# Substitutions in a helical minibinder against a Rosaceae lipid-transfer protein

An arginine stands beside an isoleucine-proline-leucine loop on the target, a non-specific lipid-transfer protein from Rosaceae, placing a positive charge at the edge of a nonpolar surface. The binder is a 92-residue miniprotein with two helices. All structures and binding outcomes here come from computation, not experiment.

Target sequence: MARFEVSARGFAFTVLLVSMVVTTPYATNATITCGEVTALLTPCIPFGVLGGIVPPDCCAGIKGLNAAQNTTEDRRIACTCIQEGAARIPLIDYDRINTLGDLCGSPCPYKVYPSTDCSQVS

Starting binder sequence: SEEEDEAEIRQLQQRKPILIDYFIAFLEDFAEAYKEAKAKAEAGGDEEEVEEEFEELKEELREGVRQFNYFLNKLLSRLKEVKERRERRRNQ

In silico complex, binder last:
């Protein structure tokens, strides 16, 4: 049925991911990348698509991202990563995702829309 | 060894876009199902049945997002670990 079809794609997804999982010791790396920006903000996707309650992990991701943006270049990189990532998410509401900084108590110094010029972020 | 580290880095880098592409396909499937449920509601479908379908879809999205986030973080952590080990070897 419909749940099984979505779950079947998710099931194959899970099987592939298990084969990719590696055992890792804890690693400390402070360098921000689009991969890390994605990982921090992925928990926000249900709010951006559906509205409603902001997941606690989303606010944690927002706070982590804001703490990692220490220079103008960091902020421009993060802006670009968010802009590119959001463009790939169907049904995303840009006005809604731009409220997250305030909702999570961690104001973001810029807003991201498809029209945003991230190279002008300071 | 350095050859083993380079091979693992290449493998992880190849797996990352595959993981992301599967997640985007999942989001597209969700978006189609969500739009169909919305169309049923607008066509005068059973309000209780439609509301139940929406709640199931929302939970599937939340679970898919949680699974993706878990595996992406694992992949990125391993990639960083191996790259850092490579850098230590280069500095010896």
């Amino acid at each position: 049925m419909a749940r099984f079809e979505v779950s079947a794609r998710g099931f194959a997804f899970t099987v592939l991911l298990v084969s990719m999982v590696v055992t890792t010791p804890y690693a400390t790396n402070a360098t921000i990348t689009c991969g890390e920006v994605t990982a921090l903000l992925t928990p926000c996707i249900p709010f951006g698509v559906l509205g409603g309650i902001v997941p606690p992990d989303c606010c944690a991701g927002i706070k982590g991202l804001n703490a990692a943006q220490n220079t103008t270049e960091d902020r421009r990189i993060a802006c670009t990563c968010i802009q590119e990532g959001a463009a790939r998410i169907p049904l995303i509401d840009y006005d809604r995702i731009n409220t997250l900084g305030d909702l999570c108590g961690s104001p973001c110094p810029y807003k991201v829309y498809p029209s945003t010029d991230c190279s002008q972020v300071s | 060894s350095e050859e083993e580290d380079e091979a693992e880095i290449r493998q992880l880098q190849q797996r990352k876009p595959i993981l992301i592409d599967y997640f985007i396909a999942f989001l597209e499937d969700f978006a189609e199902a969500y739009k169909e449920a919305k169309a049923k509601a607008e066509a005068g479908g059973d309000e209780e049945e439609v509301e139940e379908e929406f709640e199931e879809l929302k939970e599937e999205l939340r679970e898919g997002v949680r699974q993706f986030n878990y595996f992406l973080n694992k992949l990125l952590s391993r990639l960083k670990e191996v790259k850092e080990r490579r850098e230590r070897r280069r500095n010896q």

In the starting model, binder helix 1 lies against target R88, I89, P90 and L91, with binder D21 forming a salt bridge to R88. Helix 2 follows the helical target surface from G35 to L50. Each trial modifies the working design, meaning the best so far, and is compared with it.

## Trial 1: D29V+R62I+N69T

D29V+R62I+N69T gives a large predicted loss. Beforehand, binder D29 forms a salt bridge with target R9, binder R62 rests on target P46, and binder N69 meets target T42 and P43. The variant cannot be placed reliably, so its contacts are unknown and no single substitution can be blamed.

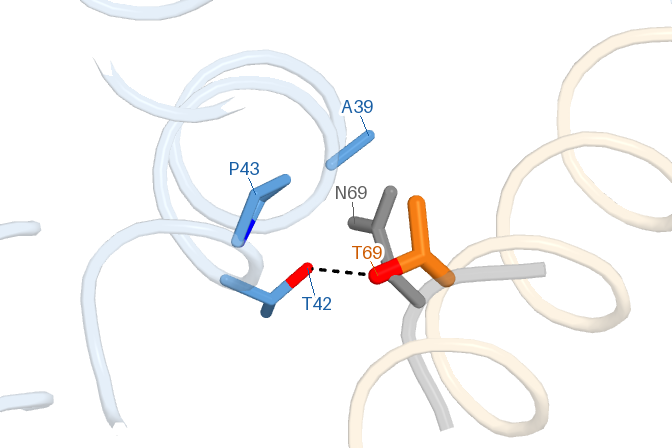
Binder N69T beside target A39, T42 and P43, with the old side chain gray, the new one orange and target residues blue. Throughout, dashed lines are the polar contacts of just the one model drawn; the text counts only contacts that most of the models share.

## Trial 2: E28I+R62L+R78M

The calculation strongly disfavors E28I+R62L+R78M. Binder position 28 still grazes target P90, and position 62 still contacts target P46. Binder M78 lies against target V21 and T24, whereas the arginine only brushed T23. Binder F71 and L76 also gain contacts, with target V18 and E36 respectively. This added packing does not explain the loss.

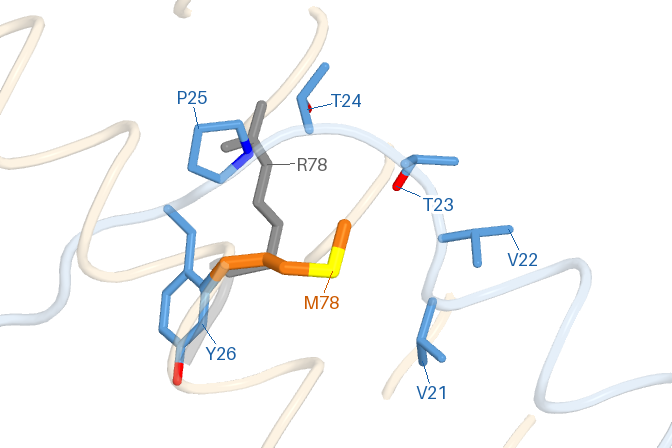
Binder R78M with the target segment from V21 to Y26.

## Trial 3: F26I+R78F+E81R

A large predicted loss follows F26I+R78F+E81R. The original binder residues make only marginal contact, F26 with target R9, R78 with target T23 and E81 with target T24. No dependable arrangement emerges for the variant, leaving the cause unresolved.

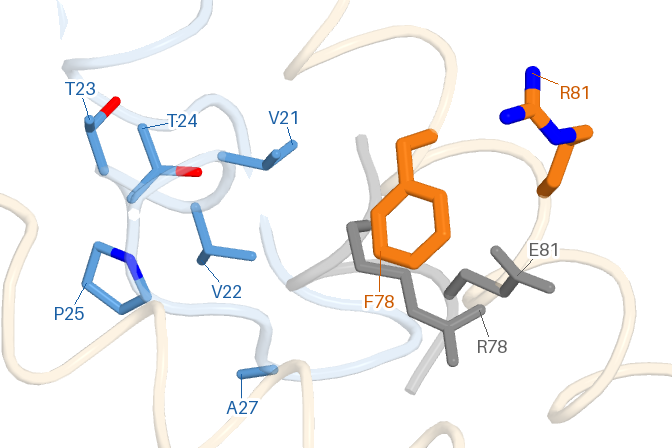
Binder R78F+E81R near target V21, T23, T24 and P25.

## Trial 4: N69H

N69H yields a predicted gain and enters the working design. On binder helix 2, the histidine keeps the asparagine's contacts with target T42 and P43 and adds a hydrogen bond to the backbone of target A39. The gain belongs to this substitution alone, plausibly because the imidazole reaches a backbone partner while offering a flat face for packing.

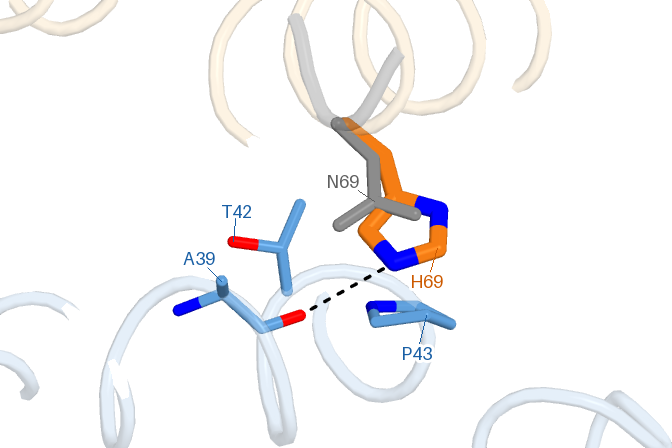
Binder N69H with target A39, T42 and P43.

## Trial 5: K40R

K40R leaves the prediction essentially unchanged and is not retained. The lysine on binder helix 1 has no persistent target partner, and the arginine only skims target M1. A charge-preserving exchange at the periphery appears to matter little.

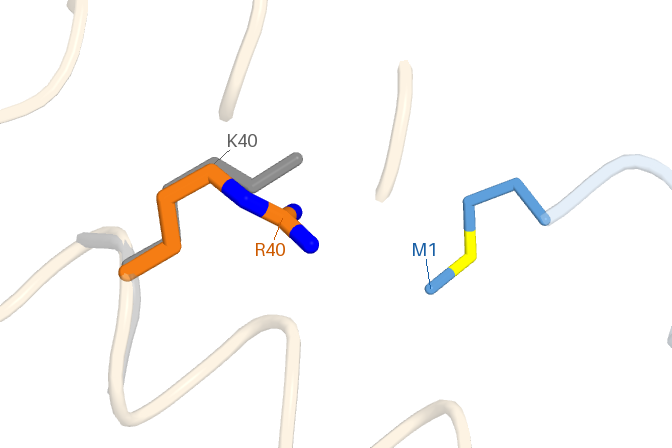
Binder K40R near target M1.

## Trial 6: K16E+F71E+N73L

K16E+F71E+N73L is favored by the calculation, and all three join N69H in the working design. On helix 1, binder E16 grazes target G35, where the lysine had no lasting contact. On helix 2, binder F71, by now resting on target T14, becomes a glutamate that lightly meets target L16. Binder position 73 remains at the fringe of target A39.

The binder also repositions. Its K35 gains packing with target L91 and its H69 with target A39, while its L57 and R62 lose their packing with target F4 and P46, respectively. The benefit may come from this reseating, but no substitution can be credited individually.

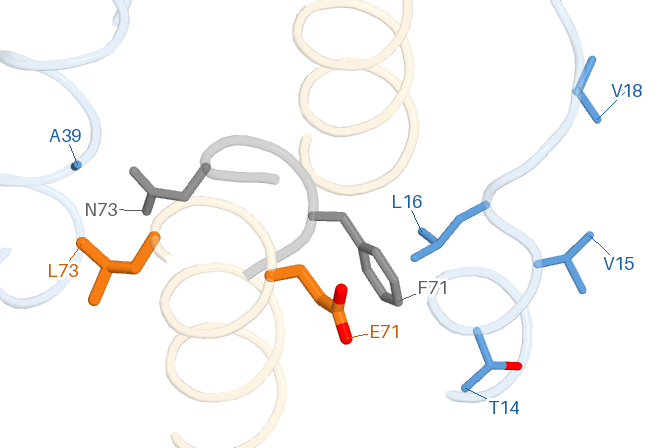
Binder F71E+N73L with target T14, V15, L16, V18 and A39.

## Trial 7: E28K

E28K is neutral in the calculation and is set aside. Either side chain at this helix 1 position only just reaches target P90, which may be why charge reversal is tolerated. The binder moves and its K35 loses packing with target L91, suggesting that this contact is dispensable.

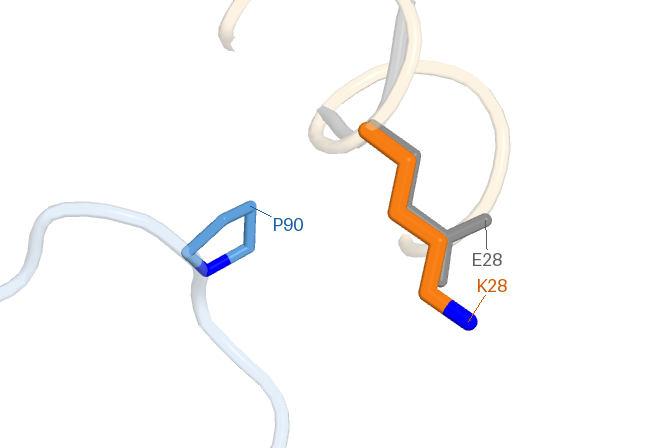
Binder E28K near target P90, with the previous binder superposed on the new pose.

## Trial 8: E16D+K35I+L57F

With E16D+K35I+L57F, the predicted loss is large. In an altered pose, binder position 16 trades a glancing contact with target G35 for packing against V22. Binder I35 lacks the lysine's contact with target L91, and binder F57 brushes target F4 where the leucine had no steady partner. Because trial 7 loses the same L91 contact without penalty, that change alone is an unlikely explanation.

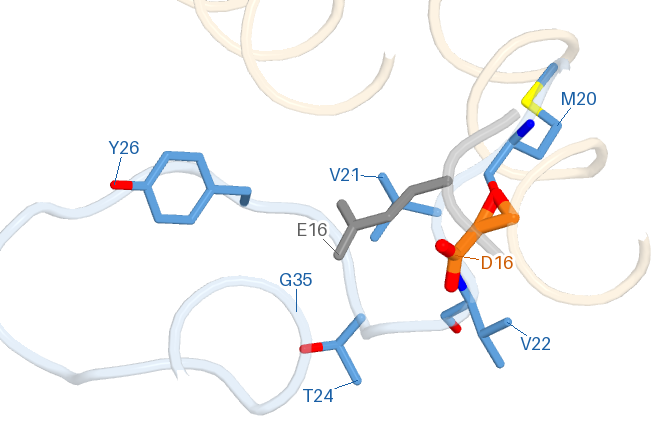
Binder E16D with target M20, V21, V22, T24, Y26 and G35.

## Trial 9: E60L

E60L produces neither a predicted gain nor a loss, so the working design stands. The glutamate on binder helix 2 scarcely reaches target V6, while the leucine settles against target V6 and F11 as the binder adjusts. Added nonpolar contact here brings no evident benefit.

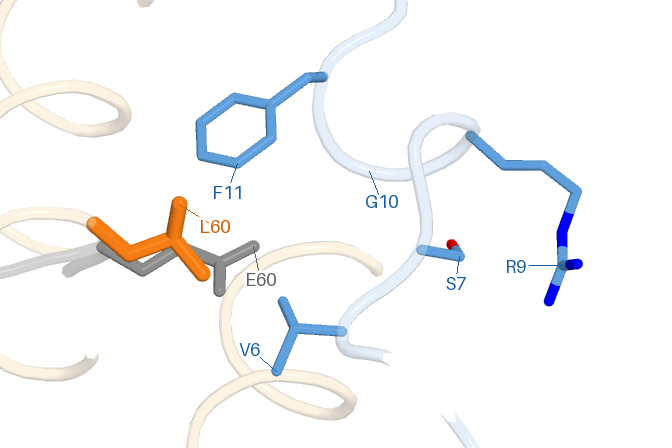
Binder E60L beside target V6, S7, R9, G10 and F11.

## Trial 10: L27Q

L27Q is disfavored by the calculation. The glutamine on binder helix 1 contacts target I89 and P90 as the leucine did, and a change of pose returns binder R62 to target P46. The likely cost is chemical: a polar amide against these nonpolar side chains gives up water without good hydrogen-bond partners in return.

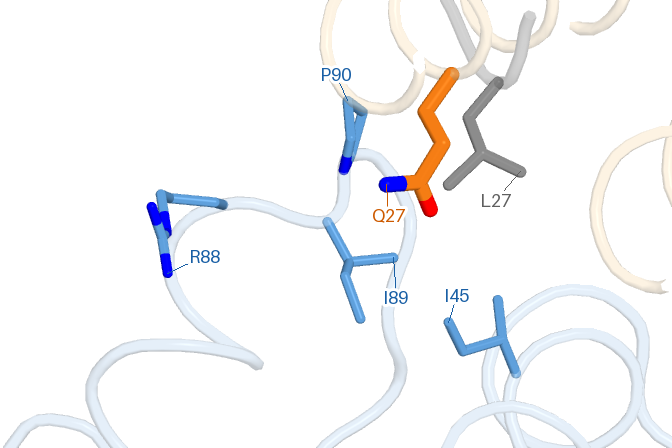
Binder L27Q among target I45, R88, I89 and P90.

## Trial 11: P17L+E28N+K35Q

The prediction stays about level with P17L+E28N+K35Q, which is not carried forward. Along binder helix 1, position 17 still lacks a stable partner, position 28 stays marginal to target P90, and Q35 preserves the contact with target L91. Binder R62 regains target P46 as the complex rearranges. A positive charge at binder position 35 seems unnecessary.

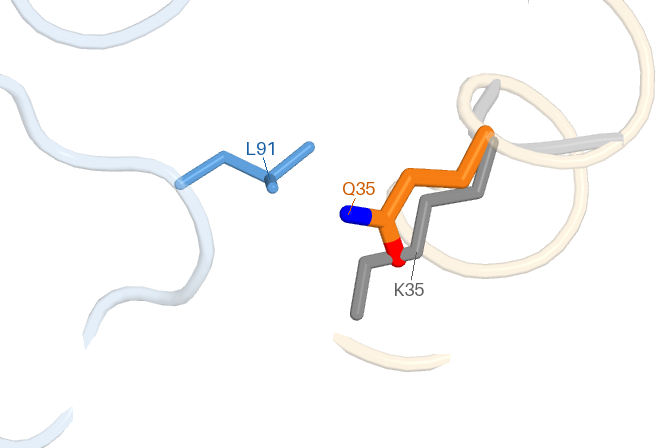
Binder K35Q beside target L91, with the earlier binder overlaid on the new pose.

## Trial 12: Q67R

Q67R makes no appreciable computed difference and is dropped. Neither residue at this helix 2 position engages the target consistently. The binder resettles, again losing the contact between its K35 and target L91 at no apparent cost.

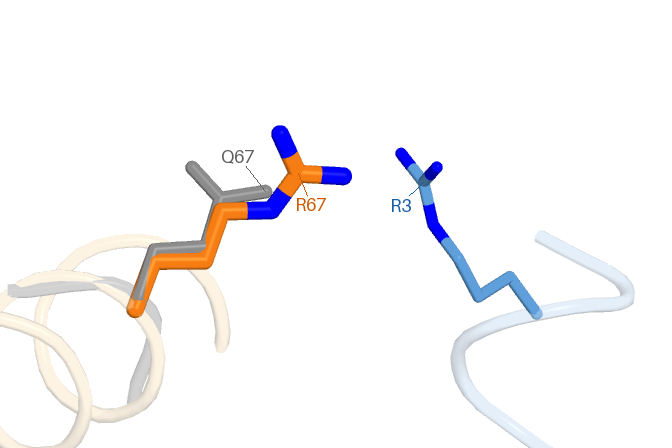
Binder Q67R near target R3, with the previous binder aligned to the new pose.

## Trial 13: F26D+A31S+E60H

The calculation is indifferent to F26D+A31S+E60H, and the working design is kept. Binder position 26 has no sustained contact before or after, and H60 loses the glutamate's faint contact with target V6. Despite some movement, binder S31 sits against target P90 and L91 as the alanine did, perhaps because serine is also small.

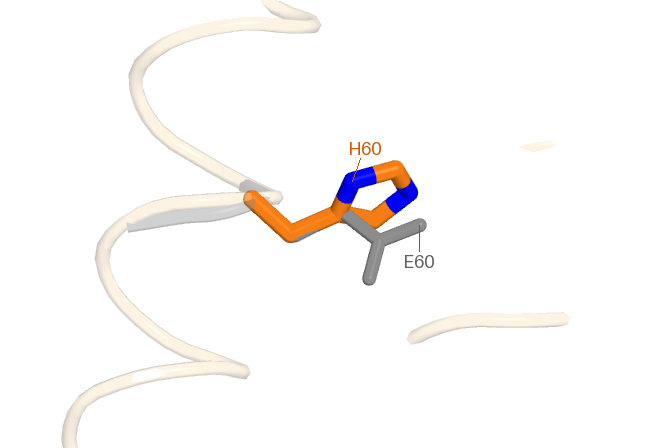
Binder E60H, with the earlier binder superposed on the new pose and no target residue close enough to draw.

## Trial 14: A31V+E60I+H69L

A31V+E60I+H69L incurs a large predicted loss. Binder L69 still covers target A39, T42 and P43, but its side chain cannot make the histidine's hydrogen bond. Binder V31 retains target P90 and L91, while position 60 moves from the edge of target V6 onto R3 and S7.

Nearby packing changes with the pose: binder Y34 loses target L91, binder K58 loses target L50, and binder L61 exchanges target V49 for P46. The missing hydrogen bond and the extra bulk at position 31 are both plausible causes, though neither is isolated.

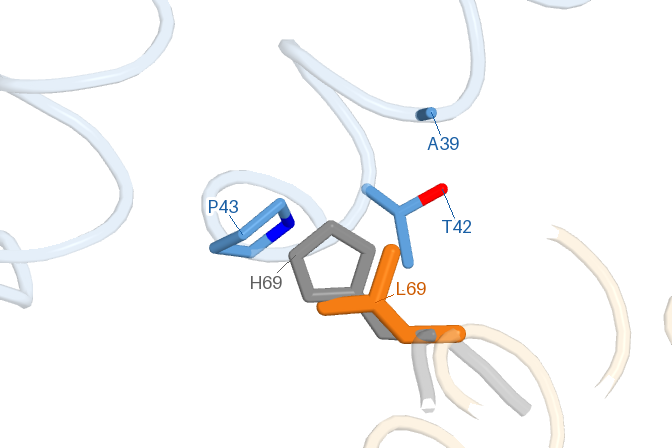
Binder H69L with target A39, T42 and P43.

## Trial 15: E16S+I24Y+R62I

E16S+I24Y+R62I is strongly disfavored in the prediction. Binder S16 gives up a light contact with target G35, and Y24 occupies the isoleucine's place against target R88. Binder I62 rests on target P46, where the arginine only grazed P46 and L50. The binder is displaced and its F68 loses target T38. The larger tyrosine may fit poorly, but the contacts do not identify a cause.

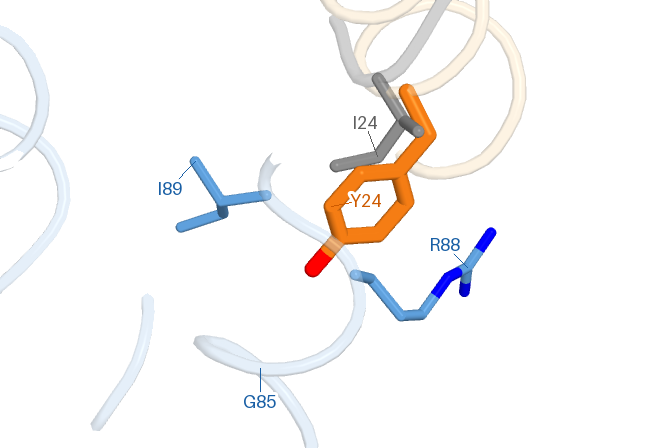
Binder I24Y beside target G85, R88 and I89.

## Trial 16: Q13E

Q13E has essentially no predicted effect and is not adopted. Although the pose varies, this helix 1 position makes no regular target contact as either amide or acid.

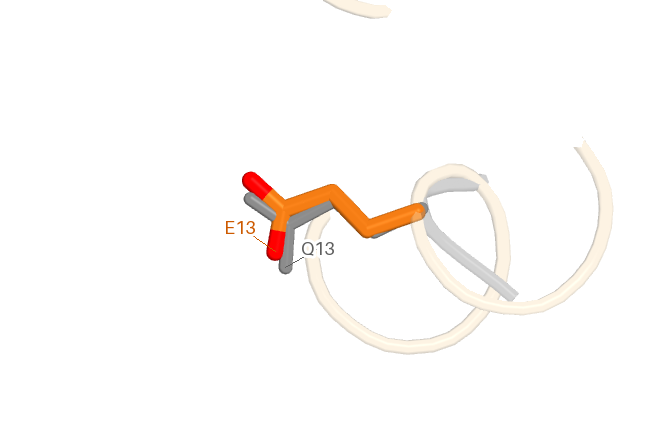
Binder Q13E, with the previous binder overlaid on the new pose and no target residue within drawing range.

## The design with K16E+N69H+F71E+N73L

The best design combines the substitutions of trials 4 and 6. It shows a large predicted gain over the start, and its interface is modelled with confidence.

Final binder sequence: SEEEDEAEIRQLQQREPILIDYFIAFLEDFAEAYKEAKAKAEAGGDEEEVEEEFEELKEELREGVRQFHYELLKLLSRLKEVKERRERRRNQ

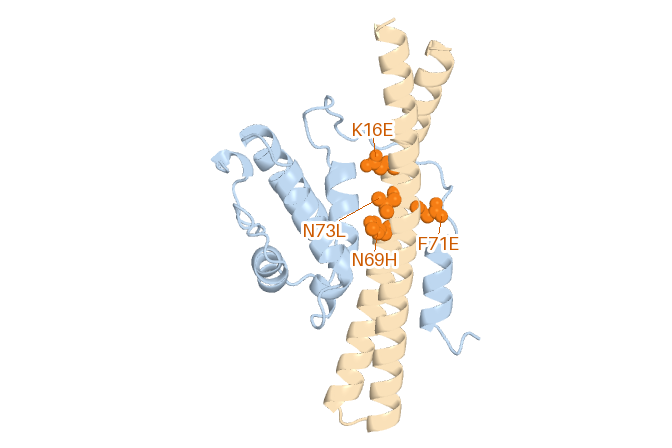
The final complex, with the target pale blue, the binder pale orange and the side chains of K16E+N69H+F71E+N73L as orange spheres.

## What the predictions favor against this target

On helix 1, the favored model pairs acidic binder D21 with target R88 and sets binder I24 against the same arginine. Binder F23, L27, A31 and Y34 cover the nonpolar surface formed by target I45, L50 and I89 to L91. Hydrophobic leucine is preferred over glutamine at binder position 27, and a small residue appears suitable at 31.

On helix 2, binder K58 and the nonpolar L61, V65, F68, L72 and L76 follow the target from L50 back to G35, although no trial varies them. The clearest preference is for histidine at binder position 69, where it combines packing with a hydrogen bond to the target A39 backbone. Binder E16, E71 and L73 are supported only as a set.

The predictions argue against a polar amide at binder position 27. More tentatively, they discourage enlarging positions 24 and 31, removing the hydrogen bond at 69, or making R62 or R78 hydrophobic, since these changes appear only in disfavored combinations. Extra contact with the target's N-terminal segment brings no predicted gain in itself, so the calculations favor preserving the fit along the target's G35 to L50 surface and R88 to L91 patch.